Side-chain preferences of a nanobody against a bacterial nuclear transport factor 2 family protein

The starting design is a 116-residue nanobody (VHH), modelled against a helix and a strand of a bacterial nuclear transport factor 2 family protein.

Target sequence: MTQAEGTQPLDELIEAVHWYFDALYEGDAELFAKVMHPRVRLFSATDEPMVELDLPTYMDIVRNRPSPASRNDPRHDRVLSIEVATPTTAHVRVQDAVLPKMFTDDLTFLRVDGQWKIVSKVWHYVLAEPGAPKV

Starting nanobody: EVQLQASGGGLVQAGGSLRLSCAASRSILDFFSLGWYRQAPGKQRELVASIINEEFQIYPDSVKGRFAISRDNAENTVYLQMNSLKPEDTAVYYCNTLTRKHERFWGQGTQVTVSS

Predicted structure:
């Protein structure tokens, strides 16, 4: 019985959420590719028309925008819920920011090959200040 | 490097209370998560409480309503208040942190024994 025993699935999910927050804050497209399943789909209906992205498209967006870290933005990371319903499925709701957009993200995870990967990100954003430009 | 020192275990009668402490060797503001785990002989280690990103708390059903995790940033200490203790809570309890730099550290265990 040792401290070196492997981590539990919930611990691994918490680590994945931590990496997700860092990927967003640092604008690190390669880190997103590690926490997201290659077949992930991303959706939002905040803007018209509805946004639907795959991973390569999302990585390009991340690469081509100023990251929160590059602007020295304060972190707005929050966990709102973690639900692990089965050995292979989980849902995590979080808040985060790429200012002026403040996001609420619904993240659906699958556990594949012993790792938690995001397979769906569905979000809504609001603007941090009244009258701030969208996009 | 983070060193975690857990203390406060002992022998207690069923229905009693104990408070565990985990002192960190540096600021706990550097931690993404702070948690308490337990392991009884012949069983897997299980989470009993965690604070994630300073405020979100998670508890398994087996301890929800009986255990409460808290932190004291000034003392760099995490606590586990355990109330209404049952014999099945008997285990070695460990504190653990995941730093904001993705480093995981475990404290030494402290034995909690609940007699009927």
């Amino acid at each position: 019985m040792t401290q070196a025993e492997g981590t539990q699935p919930l611990d691994e999910l918490i680590e994945a959420v931590h990496w997700y927050f860092d990927a967003l804050y640092e604008g690190d497209a390669e880190l997103f590719a590690k926490v997201m399943h290659p077949r992930v789909r991303l959706f939002s209906a905040t803007d018209e028309p509805m946004v639907e992205l795959d991973l390569p498209t999302y990585m390009d967006i991340v690469r081509n925008r100023p990251s929160p870290a590059s602007r020295n933005d304060p972190r707005h990371d929050r966990v709102l819920s973690i639900e692990v319903a089965t050995p292979t499925t989980a849902h995590v709701r979080v808040q985060d920011a790429v200012l002026p957009k403040m996001f609420t993200d619904d993240l659906t995870f699958l556990r594949v090959d012993g790792q938690w990967k995001i397979v769906s990100k569905v979000w809504h954003y609001v603007l941090a200040e009244p009258g701030a430009p969208k996009v | 490097e983070v060193q975690l020192q857990a203390s406060g275990g002992g022998l207690v009668q069923a229905g009693g209370s104990l408070r565990l402490s985990c002192a960190a060797s540096r600021s706990i503001l550097d931690f993404f998560s702070l948690g308490w785990y337990r392991q009884a002989p012949g069983k897997q280690r299980e989470l009993v409480a965690s604070i994630i990103n300073e405020e979100f708390q998670i508890y398994p059903d087996s301890v929800k309503g009986r255990f409460a995790i808290s932190r004291d940033n000034a003392e760099n200490t995490v606590y586990l208040q355990m109330n209404s203790l049952k014999p099945e809570d008997t285990a070695v309890y460990y504190c653990n942190t995941l730093t904001r730099k993705h480093e995981r550290f475990w404290g030494q265990g402290t034995q909690v024994t609940v007699s009927s």

Numbering runs sequentially along each chain and follows no antibody scheme. The binder's Phe32 in CDR1, together with CDR3, lies along the target helix spanning Leu10 to Asp22, where framework residues Tyr37 and Leu47 also make contact. CDR2 reaches across to the target strand from Arg78 to Ile82. All structures and binding effects described here come from computation, not measurement. Each variant is compared with its parent, the best design up to that point.

1. The Phe32→Val variant is predicted to be a far weaker binder than the parent. The CDR1 phenyl ring rests against the target's Ile14, His18 and Phe21, whereas valine reaches only His18. Although still hydrophobic, it appears too small to cover this stretch of helix.

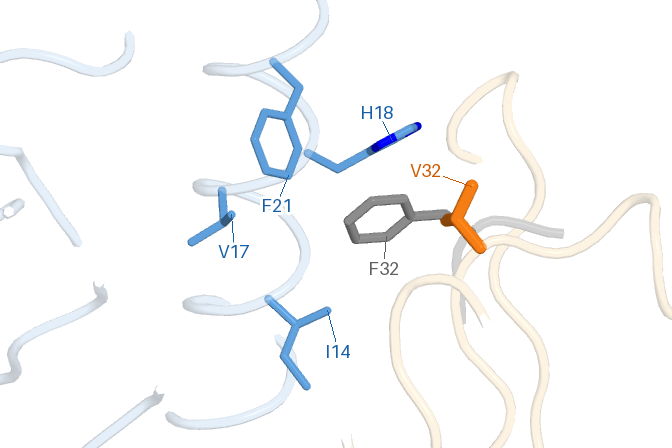
Phe32→Val beside target Ile14, Val17, His18 and Phe21, with the old side chain gray, the new one orange and target residues blue. Each close-up shows one of several predicted models, with close polar atoms joined by dashes; only those that persist from model to model count as bonds in the text.

2. With Phe32→Pro/Arg100→Met, binding would probably be compromised. Proline, like valine, retains only the target's His18. In CDR3, the backbone hydrogen bond from position 100 to that histidine disappears, and methionine lies against target Arg75 instead. The binder also shifts on the target, so neither swap can be blamed alone.

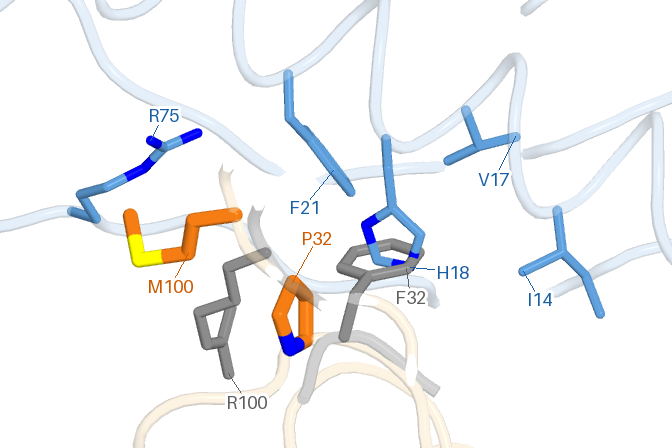
Phe32→Pro/Arg100→Met with target Ile14, His18, Phe21 and Arg75.

3. Following Glu55→Phe, predicted binding is reduced. The CDR2 glutamate forms a salt bridge with the target's Arg78, while phenylalanine merely leans against it. Nonpolar contact seems a poor substitute for charge pairing here.

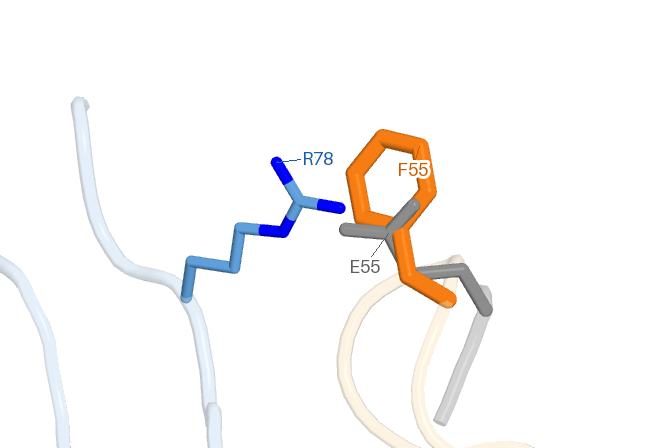
Glu55→Phe beside target Arg78.

4. The His102→Arg variant is expected to bind more weakly than the parent. This CDR3 histidine nestles against the target's His18 and Trp19 and hydrogen-bonds to Asp22. Arginine keeps Trp19 and forms a salt bridge with Asp22, but loses His18, suggesting that the compact ring's fit matters more than the added charge.

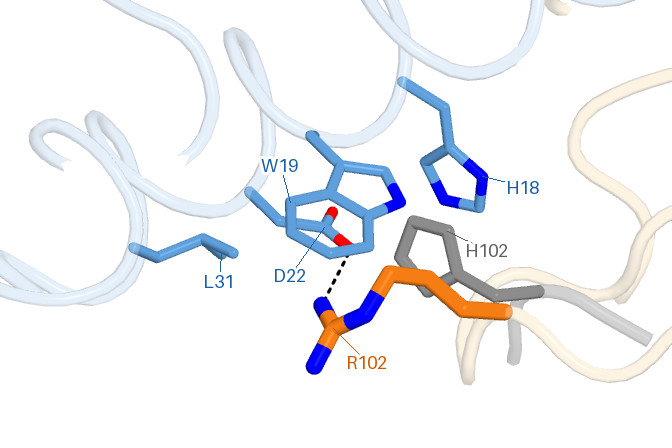
His102→Arg with target His18, Trp19 and Asp22.

5. Introducing Ser33→Val/Phe56→Asp would probably compromise binding severely. Position 33 in CDR1 only grazes the target's Ile14 with either side chain. In CDR2, Phe56 covers the target strand from Val79 to Ile82; aspartate gives up Leu80 through Ile82 while gaining a salt bridge to Arg78 and a hydrogen bond to the Val79 backbone. Several other contacts loosen too. The lost aromatic cover is the likelier cause, though the swaps are not tested separately.

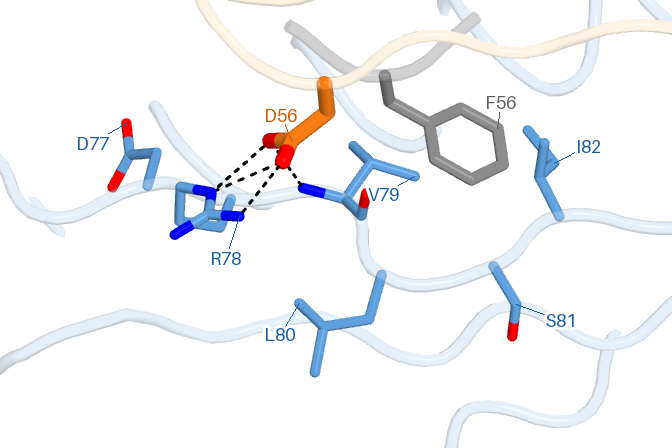
Phe56→Asp along target Asp77 to Ile82.

6. After Arg104→Lys, computed binding is essentially unaltered, and the parent stays. Lysine preserves this CDR3 position's salt bridge to the target's Glu15 but no longer rests against Asp11. Either positive side chain appears adequate.

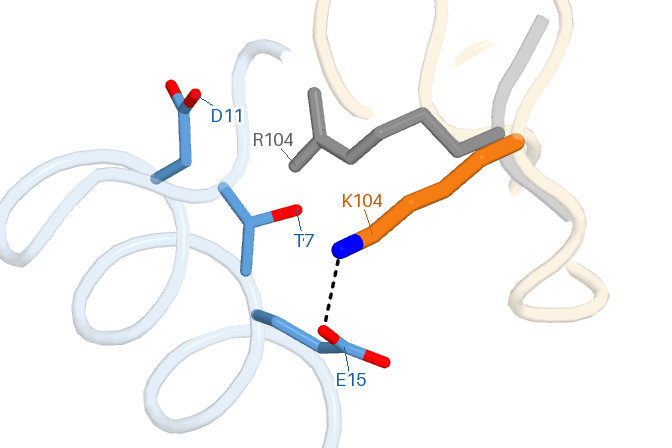
Arg104→Lys near target Asp11 and Glu15.

7. The Phe32→Tyr/Thr99→Arg variant is modelled as a weaker binder than the parent. Tyrosine holds the target's His18 and Phe21 but loses Ile14. In CDR3, Thr99 only brushes His18, and its arginine replacement finds no lasting partner. The binder shifts, and its Arg100 loses the backbone bond to His18 and approaches target Arg75, where like charges may repel. Either swap could be responsible.

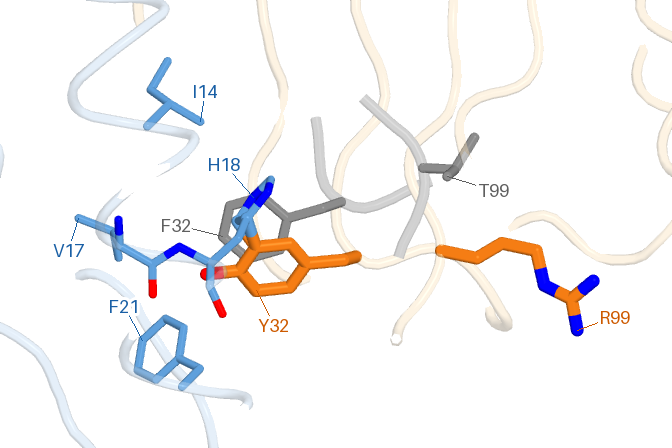
Phe32→Tyr/Thr99→Arg with target Ile14, Val17, His18 and Phe21.

8. If Ile52→Glu/Arg104→Lys were made, binding would probably be greatly compromised. The variant cannot be placed reliably on the target, so its contacts are unknown. Since the lysine swap alone makes little difference, suspicion falls on position 52 in CDR2. Its isoleucine sits against the target's Ile14, a nonpolar neighbour that offers a carboxylate nothing in exchange for shedding water.

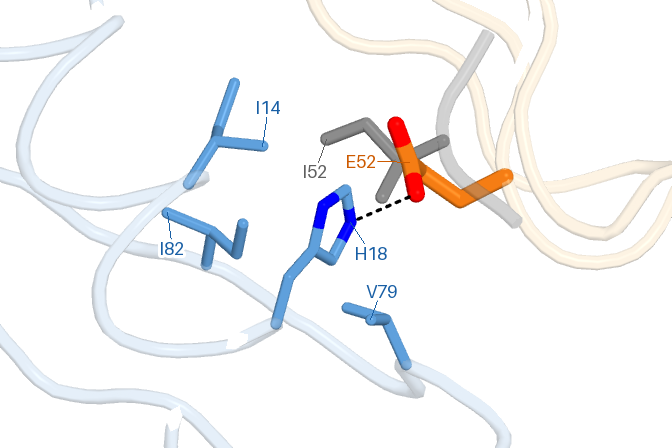
Ile52→Glu near target Ile14, His18, Val79 and Ile82.

9. Following Leu98→His/Arg100→Tyr, modelled binding is reduced. In CDR3, histidine replaces leucine's nonpolar contact with target Glu15 by a hydrogen bond. Tyrosine, like methionine earlier, lies against target Arg75 and lacks the backbone bond to His18. The binder's Phe32 also slips off target Ile14. These losses may outweigh the new bond, but the share of each swap is unresolved.

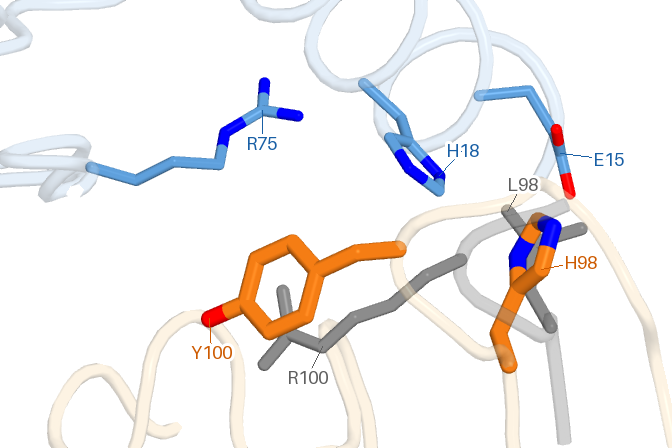
Leu98→His/Arg100→Tyr with target Glu15, His18 and Arg75.

10. The Leu34→Ile/Ile58→Leu variant is predicted to be a stronger binder, and becomes the parent. Position 34 in CDR1 has no persistent target contact before or after, and Leu58 in CDR2 meets the same target residues as isoleucine, Leu10 and Ile82. The binder's Phe32 newly touches target Val17, hinting at a subtly better fit, but the contacts do not show which swap helps.

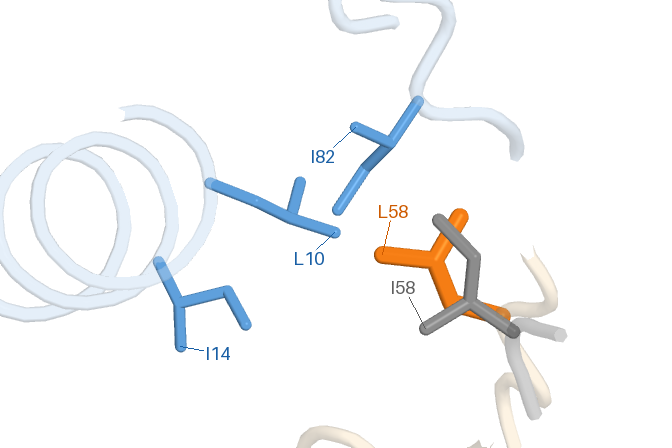
Ile58→Leu with target Leu10, Ile14 and Ile82.

11. With Phe32→His/Leu58→Trp, binding would probably be heavily compromised. Histidine hydrogen-bonds to the target's His18 and stays against Phe21, but abandons the nonpolar Ile14 and Val17. Tryptophan keeps target Leu10 and loses Ile82, perhaps because it is too bulky to settle between them. Both swaps sacrifice hydrophobic contact, and either may contribute.

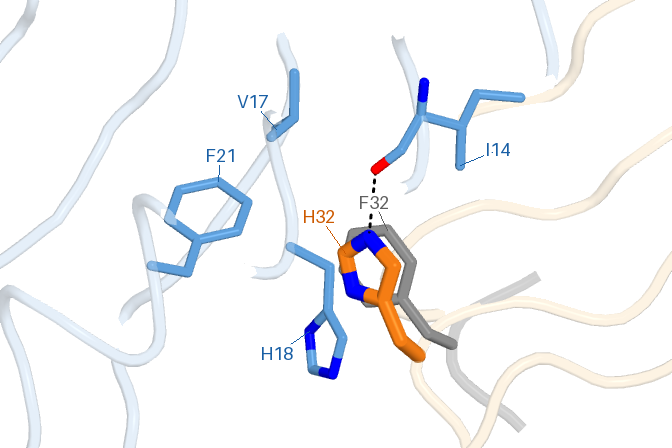
Phe32→His beside target Ile14, Val17, His18 and Phe21.

12. After Leu98→Arg, predicted binding is enhanced, and the swap is carried forward. Leucine simply rests against the target's Glu15. Arginine forms salt bridges with Asp11 and Glu15, hydrogen-bonds to the Asp11 backbone and lies along Ile14. A long side chain with a positive tip seems well matched to this acidic part of the helix. The binder's Leu58 and Pro60 also gain contact with target Ile14 and Leu10, respectively.

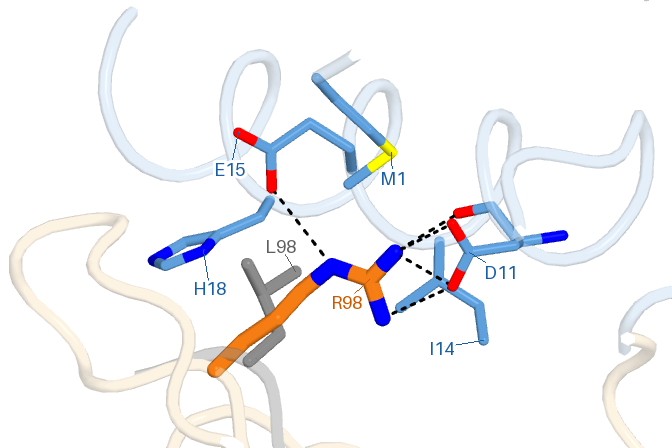
Leu98→Arg with target Asp11, Ile14, Glu15 and His18.

13. The Asn53→Leu variant is computed to bind more strongly than the parent, and replaces it. The CDR2 asparagine hydrogen-bonds to the backbone of target Asp77. Leucine forgoes that bond and fits against Phe21, Asp77 and Arg78, touching both helix and strand. Burying this surface plausibly repays the lost polar interaction.

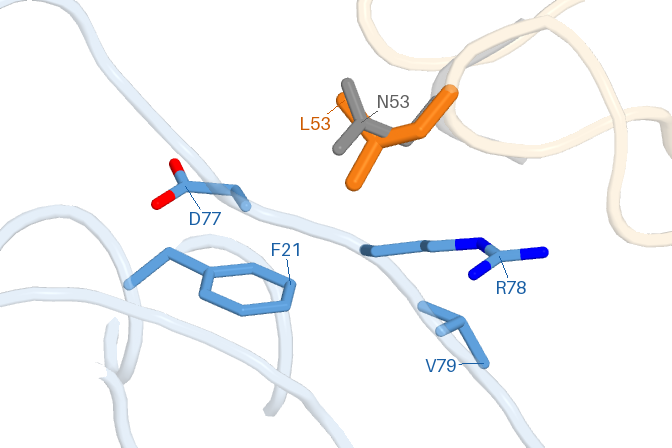
Asn53→Leu with target Phe21, Asp77, Arg78 and Val79.

14. Making Leu58→Arg would probably compromise binding severely. Arginine still touches the target's Leu10 and Ile82 and adds a hydrogen bond to the Ile82 backbone, but loses Ile14, while the binder's Pro60 leaves target Leu10. Placing a charge among these aliphatic side chains likely costs more than the bond returns.

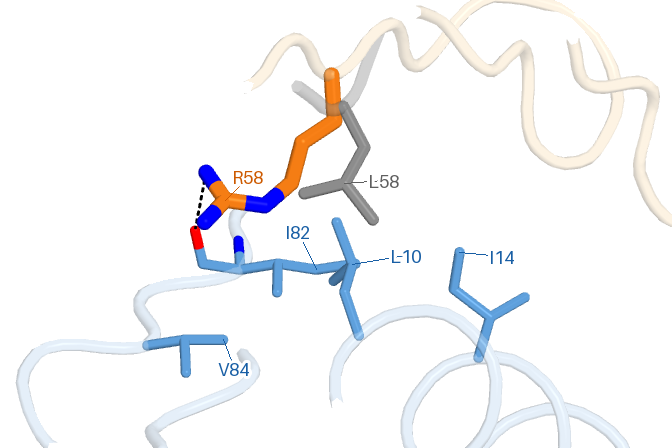
Leu58→Arg with target Leu10, Ile14, Ile82 and Val84.

15. Following Arg98→Asn, predicted binding is reduced. Asparagine offers a hydrogen bond to the target's Glu15, in place of salt bridges to Asp11 and Glu15 and contact with Ile14. As with histidine earlier, it bonds only to the glutamate, which suggests that arginine's advantage lies in reach and charge together.

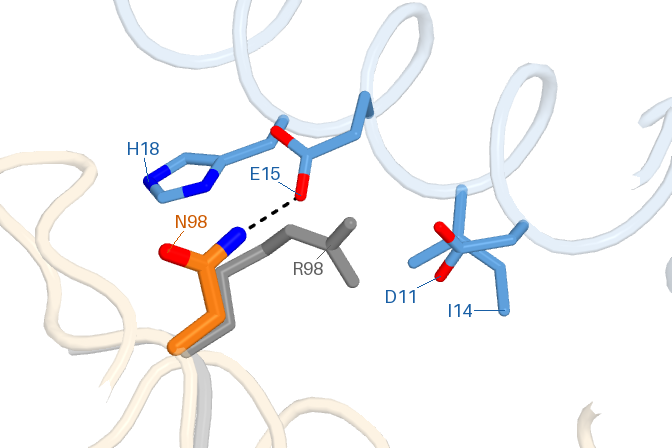
Arg98→Asn with target Asp11, Ile14, Glu15 and His18.

The best design overall is variant 13, which carries Leu34→Ile/Asn53→Leu/Ile58→Leu/Leu98→Arg. It is predicted to bind far better than the starting nanobody, and its interface is modelled with confidence.

Final nanobody: EVQLQASGGGLVQAGGSLRLSCAASRSILDFFSIGWYRQAPGKQRELVASIILEEFQLYPDSVKGRFAISRDNAENTVYLQMNSLKPEDTAVYYCNTRTRKHERFWGQGTQVTVSS

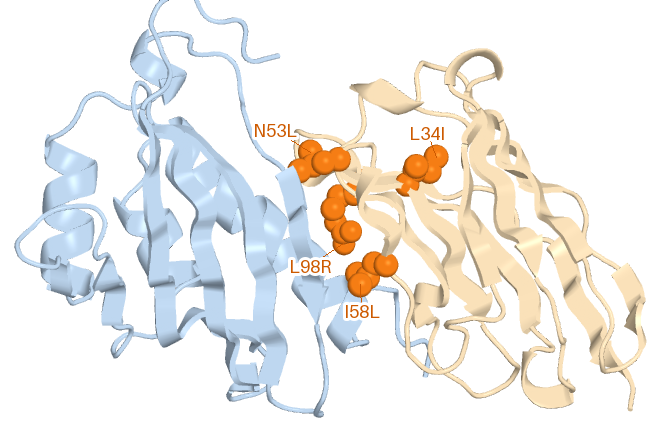
The final complex, with the target pale blue, the binder pale orange and side chains that differ from the start as orange spheres.

Against this target, the predictions favor a hydrophobic centre flanked by complementary charges. The centre uses binder Phe32 over target Ile14, His18 and Phe21, with Ile52 against Ile14 and Phe56 along the strand. Leucine suits binder position 53, beside target Phe21, and position 58, among target Leu10, Ile14 and Ile82. Around these, the predictions favor binder Arg98 facing target Asp11 and Glu15, arginine or lysine at 104, Glu55 opposite target Arg78, and His102 against target His18, Trp19 and Asp22. Arg100 is best retained, although its replacements are seen only alongside other swaps.

The clearest things to avoid are a small side chain at binder position 32, arginine at 58 or 102, and loss of the charge at 55 or 98. Acidic residues at 52 and 56 also look unfavorable, on evidence from paired swaps. Across these variants, a new hydrogen bond or salt bridge generally fails to improve predicted binding when it comes at the expense of close packing on the helix or strand.